Side-chain swaps in a minibinder against a peptidase A2 domain protein

The target was a peptidase A2 domain-containing protein from the TACK group of archaea, possibly a single domain of it. Its site combined strands, loops and one face of a helix.

Target sequence: MGVFRVRATIWNVQEPSKRTDVDLLVDTGSTYTVIPQSVLEKLGVVSIRTVRLRLADNRVIERPLGEVGIEIEGFRATATPAVFGEDDVYLLGSVTMEQLGLAPDPVEKRLKPVEALLMNSSSNLQRHRNMNGSYTSAKVST

Starting 70-residue minibinder: SIYEELRERLRRVPGPAGREALRAFDRARRASSSREDFRRRLHEEASPALWDDLKAYILLTRVLNELDAQ

The two are predicted to dock like this:
Amino acid sequence: MGVFRVRATIWNVQEPSKRTDVDLLVDTGSTYTVIPQSVLEKLGVVSIRTVRLRLADNRVIERPLGEVGIEIEGFRATATPAVFGEDDVYLLGSVTMEQLGLAPDPVEKRLKPVEALLMNSSSNLQRHRNMNGSYTSAKVST
Amino acid sequence: SIYEELRERLRRVPGPAGREALRAFDRARRASSSREDFRRRLHEEASPALWDDLKAYILLTRVLNELDAQ
């Protein structure tokens, strides 16, 4: 049954004392984690490129993308890509979940550890170039 | 060792992303003089991979996360 949020701590990779807690909507349909631009700017996160995102309604938009450190329930990634999102958009994306070795359990409404280093034995995350709008979407759900 | 374990896990990943991640691992390992130096070099290797090969990026950052969990 679906949709749930998790508490994450995020920080500036270059200055980890600049940190904050956010609640992220778990969204396997989003390639990237999305955090409001104002939150990332307050942390001093700078954009490292622009990415194209395909929305659920099939529109394509361009947004800045940077990196943050992130920790969820004791699982930590030194750096994860984060899209500079619109106000009130807080999404936990599939790249971040894979980096943390976590997958959603929609019945228990929580993240659970996965034991494989990466899912190459039963499902494949193929080489994915962010060129010409492969499947990337940010879904706003509140 | 943890390095040998992580290298073996990377070696088992099929396809070009696994091979690229393994090459980056080996480059960083050969060039590094300490664990901290290795972590820094591996992160530098991972940054370019974000744009060309998300799977390689994920593999390298998971290696970093496993090292940090030690």
């Amino acid at each position: 049954m679906g949709v749930f949020r998790v508490r994450a701590t995020i920080w500036n990779v270059q200055e980890p004392s600049k940190r904050t807690d956010v609640d992220l909507l778990v969204d396997t349909g989003s390639t990237y984690t999305v955090i409001p631009q104002s939150v990332l700017e307050k942390l001093g996160v700078v954009s490292i490129r622009t990415v194209r995102l395909r929305l659920a309604d099939n529109r394509v938009i361009e947004r800045p993308l940077g990196e943050v450190g992130i920790e969820i329930e004791g699982f930590r990634a030194t750096a994860t890509p984060a899209v500079f999102g619109e106000d009130d958009v807080y999404l936990l994306g599939s790249v971040t979940m894979e980096q943390l070795g976590l997958a959603p359990d929609p019945v228990e409404k929580r993240l659970k550890p996965v034991e494989a280093l990466l899912m190459n034995s039963s499902s494949n995350l193929q080489r994915h170039r962010n060129m010409n709008g492969s499947y990337t979407s940010a879904k706003v759900s509140t | 060792s943890i390095y040998e374990e992580l290298r073996e896990r990377l070696r088992r990943v099929p396809g070009p992303a696994g091979r690229e991640a393994l090459r980056a691992f080996d480059r960083a390992r050969r060039a590094s003089s300490s664990r901290e130096d290795f972590r820094r070099r591996l992160h530098e290797e991972a940054s370019p991979a974000l744009w060309d090969d998300l799977k390689a990026y994920i593999l390298l950052t998971r290696v970093l996360n496993e090292l940090d969990a030690q």

All structures were computed, and every effect on binding was judged from a predicted interface rather than measured. Initially, the binder made contact mainly through helix 4, with its Ile58 against target Val95 and Glu98, and its Tyr57 and Thr61 hydrogen-bonded to target Gln99. Each mutant was made from the working design, the best binder up to that point.

The p.Asp52Gln, p.Leu54Lys and p.Arg62Tyr mutant was predicted to perform worse than the starting design. Binder Leu54 had rested on target His128, and binder Arg62 had hydrogen-bonded to the backbone of target Ala116 and Leu117. No reliable pose emerged, although tyrosine would plausibly struggle to replace those bonds.

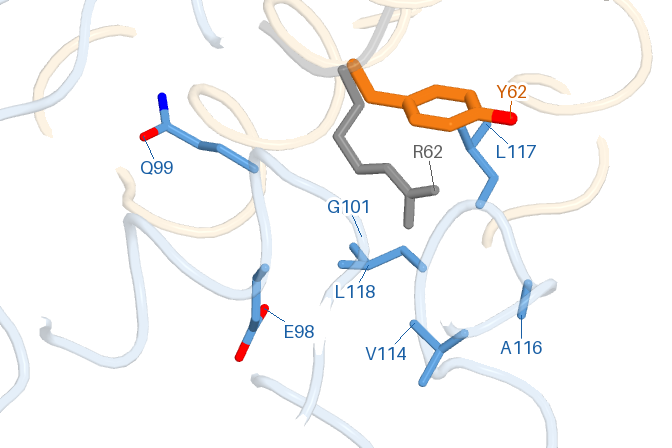
The p.Arg62Tyr swap overlaid on the earlier pose near target Gln99, Ala116 and Leu117, with the old side chain gray, the new one orange and target residues blue. Only one of the repeated predictions is pictured each time, with dashes for its possible hydrogen bonds; the text counts only contacts that most of the models share.

Together, p.Ala17Asp, p.Asp53Trp and p.Thr61Leu were expected to weaken the complex greatly. Of the replaced residues, only Thr61 had a steady contact, its hydrogen bond to target Gln99. Losing that hydroxyl may have mattered, but the mutant's placement was uncertain.

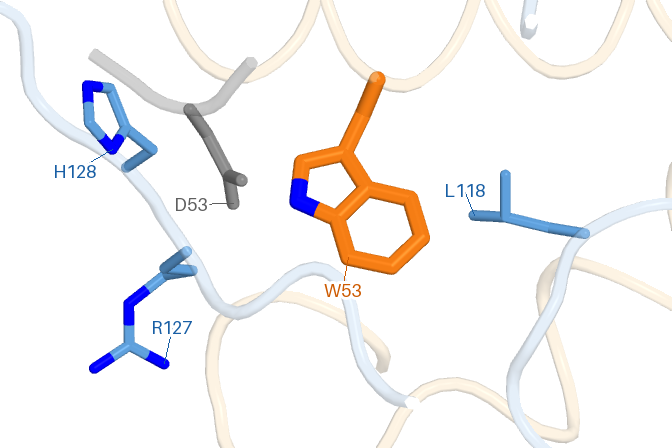
The p.Asp53Trp swap on the earlier pose, near target Leu118, Arg127 and His128.

With p.Tyr57Phe, p.Arg62Leu and p.Asp68Tyr, predicted binding went down. The first two swaps removed groups that had hydrogen-bonded to target Gln99 and the target backbone, a possible cause that could not be checked without a dependable pose.

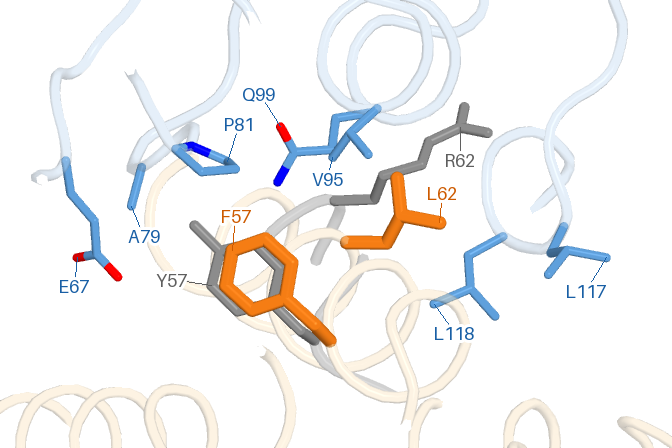
The p.Arg62Leu and p.Tyr57Phe swaps near target Pro81, Gln99 and Leu117.

The p.Asp52Glu, p.Asp53Glu and p.Leu54Ile mutant was modelled as binding far worse. Binder Leu54 had lain against target His128, which binder Asp52 only grazed. The mutant could not be placed reliably, and these contacts did not explain such a loss from conservative swaps.

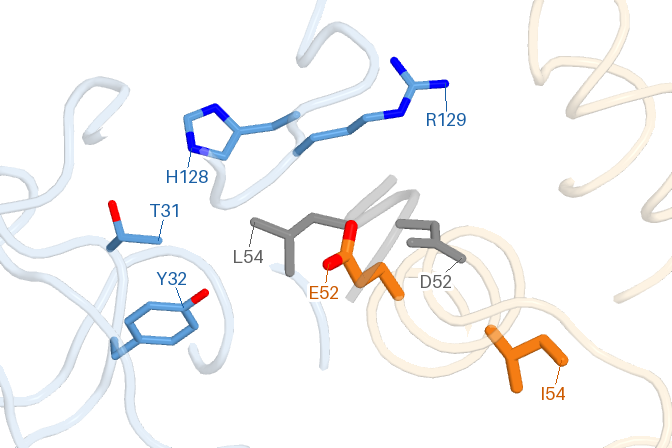
The p.Leu54Ile and p.Asp52Glu swaps on the earlier pose, near target Tyr32, His128 and Arg129.

In predicted binding, p.Ser47Ala, p.Trp51Ile and p.Leu59Gln together were an improvement, and this mutant became the working design. Where binder Trp51 had leaned on target Arg49, the smaller isoleucine nestled among target Ile48, Arg49 and Leu65. Binder Ala47 brushed target Glu67, and binder position 59 lost contact with target Leu118. The pose shifted, giving binder His43 a hydrogen bond to target Glu67 and binder Asp52 a salt bridge to target Arg49. Helix 3 appeared to fit the strands better, though no swap could be credited alone.

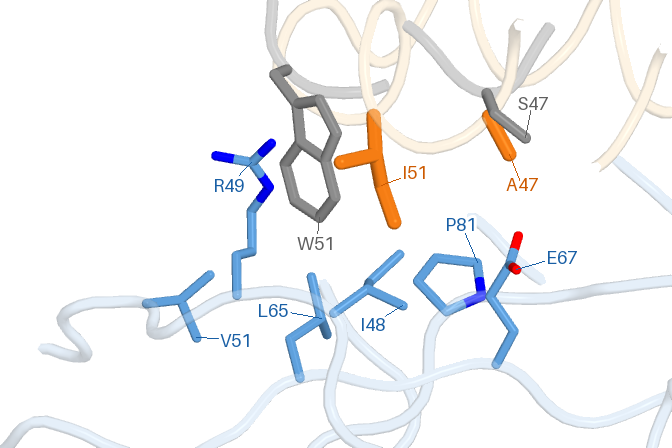
The p.Trp51Ile and p.Ser47Ala swaps near target Ile48, Arg49, Leu65 and Glu67.

The p.Ala47Met, p.Leu54Phe and p.Asp68Ile form was predicted to perform far worse than the working design. In the shifted pose, binder Leu54 had sat against target Tyr32 and Val95, and binder Asp68 had hydrogen-bonded to target Thr78. Crowding and the loss of that bond were plausible causes, but the new pose was uncertain.

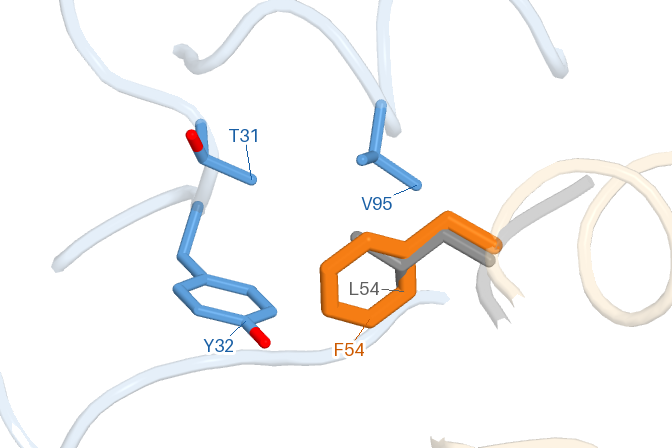
The p.Leu54Phe swap on the earlier pose, near target Thr31, Tyr32 and Val95.

The p.Glu44Arg swap was expected to leave the complex about as strong as before, and was not kept. Neither side chain touched the target consistently, which probably explained why reversing the charge mattered little.

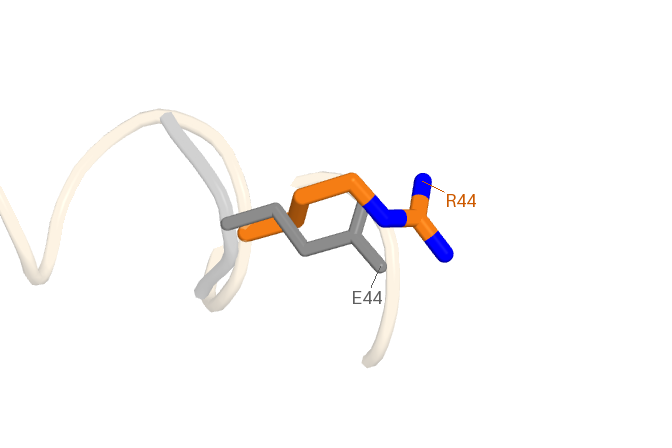
The p.Glu44Arg swap, with no target residue close enough to draw.

With p.His43Trp, p.Asp52Trp and p.Asn65Ile, predicted binding fell sharply. The original side chains had made polar contacts with target Glu67, Arg49 and the backbone of Arg76 and Thr78. No trustworthy pose was found, but hydrophobic replacements presumably suited these partners poorly.

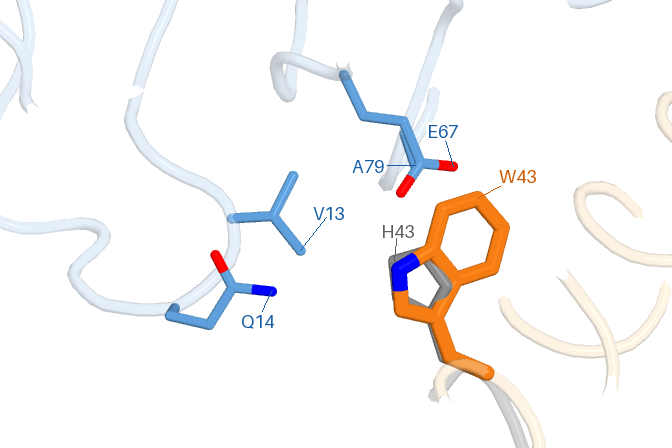
The p.His43Trp swap on the earlier pose, near target Val13 and Glu67.

The p.Arg39Thr, p.His43Val and p.Ala47His mutant was computed to bind far worse. Binder Arg39 had hydrogen-bonded to target Thr78, and binder His43 to target Glu67. Threonine's short reach and valine's lack of a polar group may have contributed, although the geometry remained unresolved.

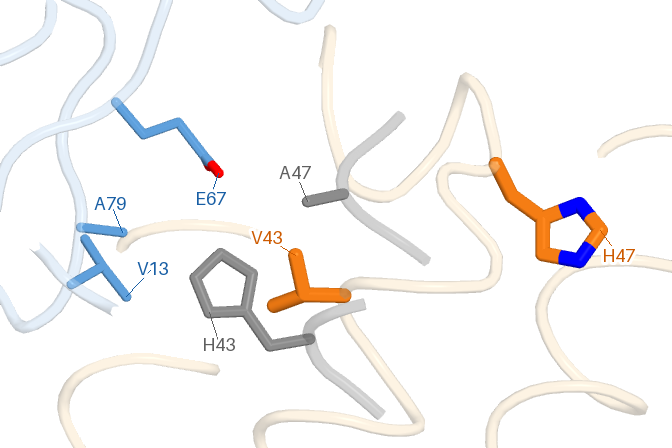
The p.His43Val and p.Ala47His swaps on the earlier pose, near target Val13, Glu67 and Ala79.

For predicted binding, p.Thr61Leu, p.Arg62Asn and p.Asp68Ser were a step backward. The old side chains had hydrogen-bonded to target Gln99, the Glu98 backbone and Thr78, respectively. In a shifted pose, the leucine lay against target Ala79, Thr80 and Pro81, the asparagine skimmed target Gln99, and the serine rested on target Thr78. The new packing apparently did not repay the lost bonds.

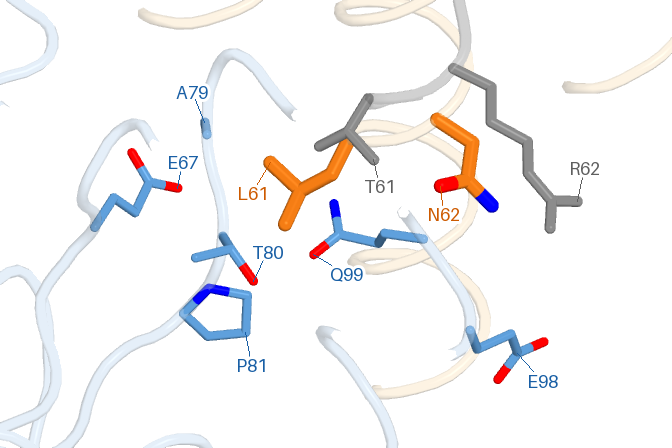
The p.Thr61Leu and p.Arg62Asn swaps near target Ala79, Pro81, Glu98 and Gln99.

The p.Ile58Asn form was predicted to perform far worse than the working design. Isoleucine had covered target Val95, Glu98 and Gln99. Asparagine instead hydrogen-bonded to Glu98, while binder Arg62 and Asn65 lost their bonds to the target backbone. This isolated swap suggested that nonpolar packing here held helix 4 in position for its polar contacts.

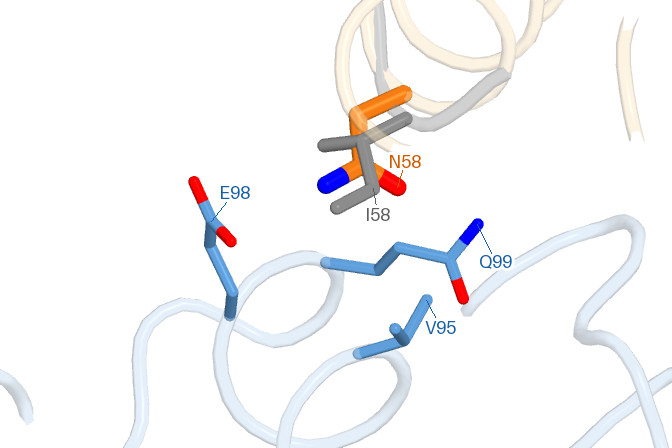
The p.Ile58Asn swap near target Val95, Glu98 and Gln99.

Combining p.Arg39Ser, p.Asp52Asn and p.Thr61His was expected to weaken the complex severely. The swaps shortened the side chain reaching target Thr78, neutralized the partner of target Arg49 and put a ring beside target Gln99. Without a reliable pose, any of them could have been responsible.

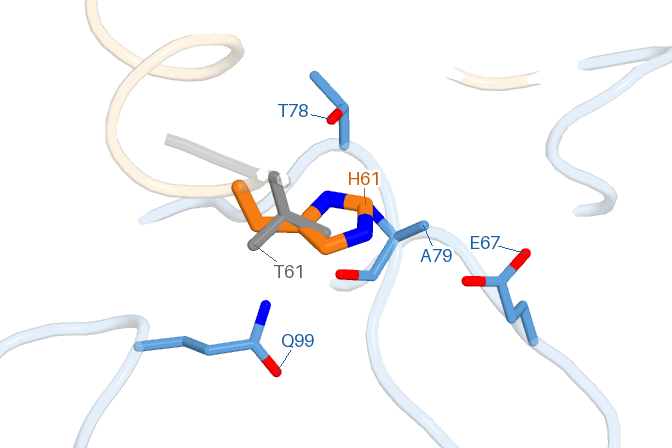
The p.Thr61His swap near target Glu67, Thr78, Ala79 and Gln99.

With p.Leu42Phe, p.Glu44Arg and p.Leu67Phe, predicted binding rose sharply, and all three were carried forward. Binder Arg44 and the backbone of binder Arg40 now hydrogen-bonded to target Gln14. Binder Ile51 traded target Arg49 for Pro81, and binder Tyr57 gained packing against target Ala79. Binder positions 42 and 67 made no steady target contact before or after. Since p.Glu44Arg alone had changed little, one or both phenylalanines may have helped indirectly, perhaps by adjusting how the binder's helices packed.

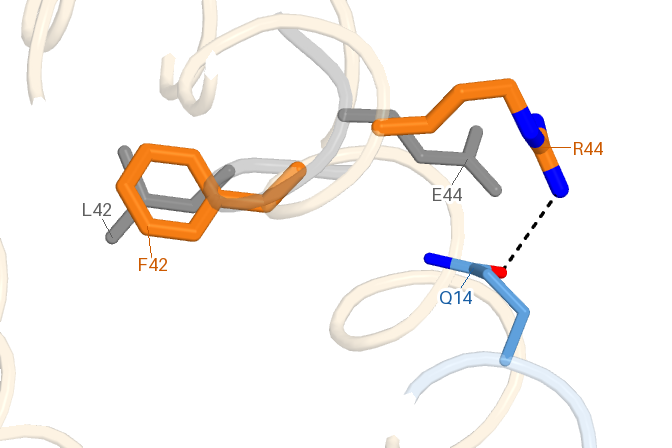
The p.Glu44Arg and p.Leu42Phe swaps with target Gln14.

The p.Leu60Trp mutant was modelled as binding far better, and became the working design. Leucine had made no steady target contact, and tryptophan only grazed target Glu67, while binder Leu64 settled onto target Thr78. These small changes did not fully explain so large a gain.

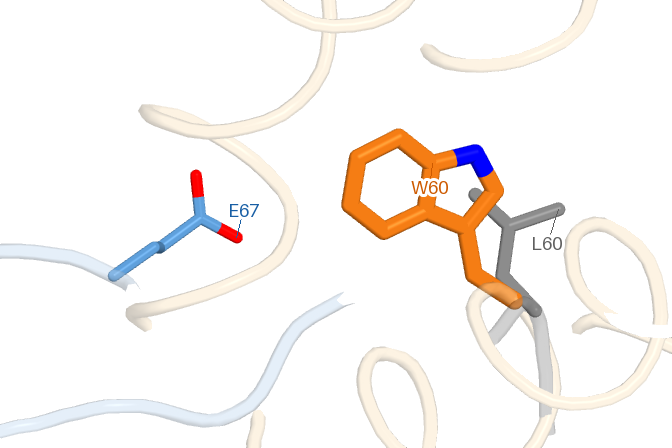
The p.Leu60Trp swap near target Glu67.

In predicted binding, p.Pro48Gln, p.Asp52Arg and p.Trp60Leu were a large step backward. Binder position 48 lost its backbone hydrogen bond to target Arg49, and binder Arg52 put a like charge where the salt bridge to that residue had been. Binder Arg40 also let go of target Gln14. Repulsion probably contributed, as did undoing the favorable tryptophan swap.

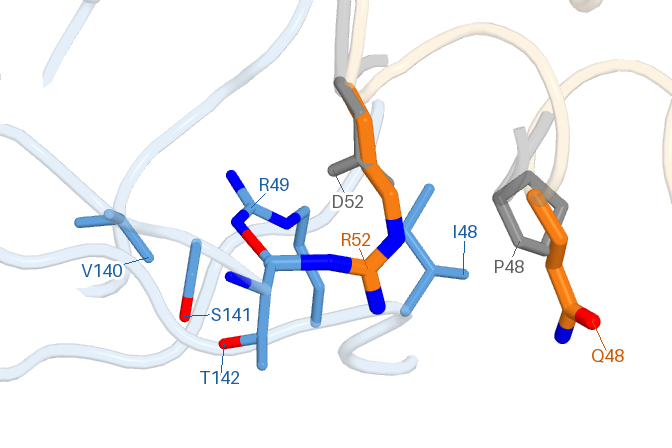
The p.Asp52Arg and p.Pro48Gln swaps near target Ile48 and Arg49.

The p.Ile58Glu, p.Arg62Ser and p.Leu64His form was predicted to perform far worse than the working design. Binder Glu58 brought negative charge close to target Glu98, whose backbone binder Ser62 no longer reached, and binder His64 kept only slight contact with target Thr78. The pose shifted, plausibly through repulsion and lost packing.

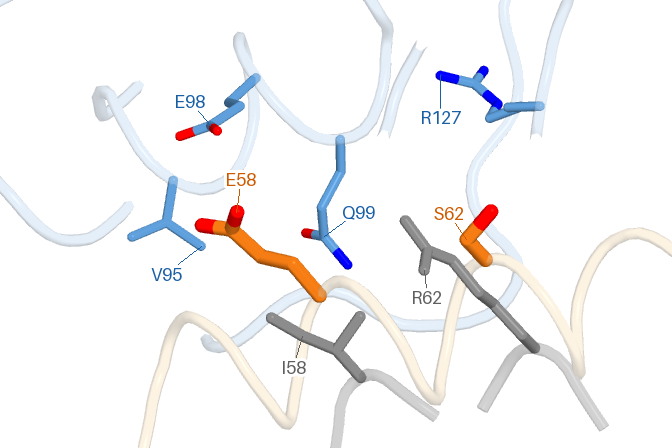
The p.Ile58Glu and p.Arg62Ser swaps near target Val95, Glu98 and Gln99.

The best design overall carried p.Leu42Phe, p.Glu44Arg, p.Ser47Ala, p.Trp51Ile, p.Leu59Gln, p.Leu60Trp and p.Leu67Phe. It was predicted to bind far better than the start, with a confidently modelled interface.

Final sequence: SIYEELRERLRRVPGPAGREALRAFDRARRASSSREDFRRRFHREAAPALIDDLKAYIQWTRVLNEFDAQ

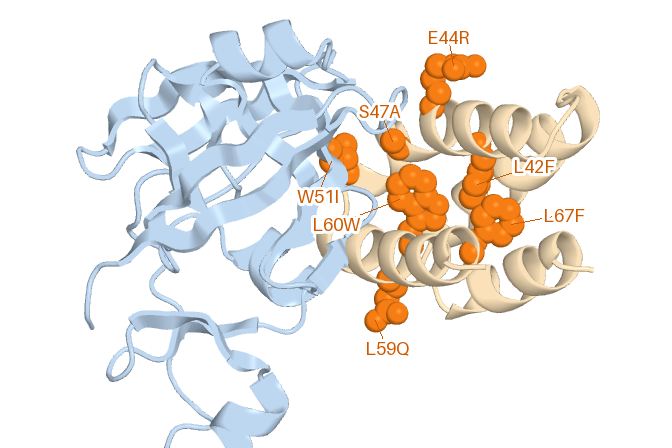
The final complex, with the target pale blue, the binder pale orange and side chains differing from the start as orange spheres.

The predictions favored a binder that used helices 3 and 4 together. Its nonpolar contacts came from aliphatic side chains: Ile51 against target Ile48, Leu65 and Pro81; Leu54 against target Tyr32; Ile58 against the target helix at Val95; and Leu64 against target Thr78. Around these, the models favored an acid at binder position 52 for target Arg49, and hydrogen bonds from binder His43 and Tyr57 to target Glu67. Binder Thr61 and Arg62 bonded to target Gln99 and the Glu98 backbone, while binder Arg39, Asn65 and Asp68 held the target's Thr78 loop. Binder Trp60 and the combination of Phe42, Arg44 and Phe67 were also favored, despite little direct contact.

The clearest thing to avoid was a polar side chain at binder position 58. The predictions also disfavored like charges beside target Arg49 or Glu98 and the removal of hydrogen-bonding groups, although that evidence came from combined swaps.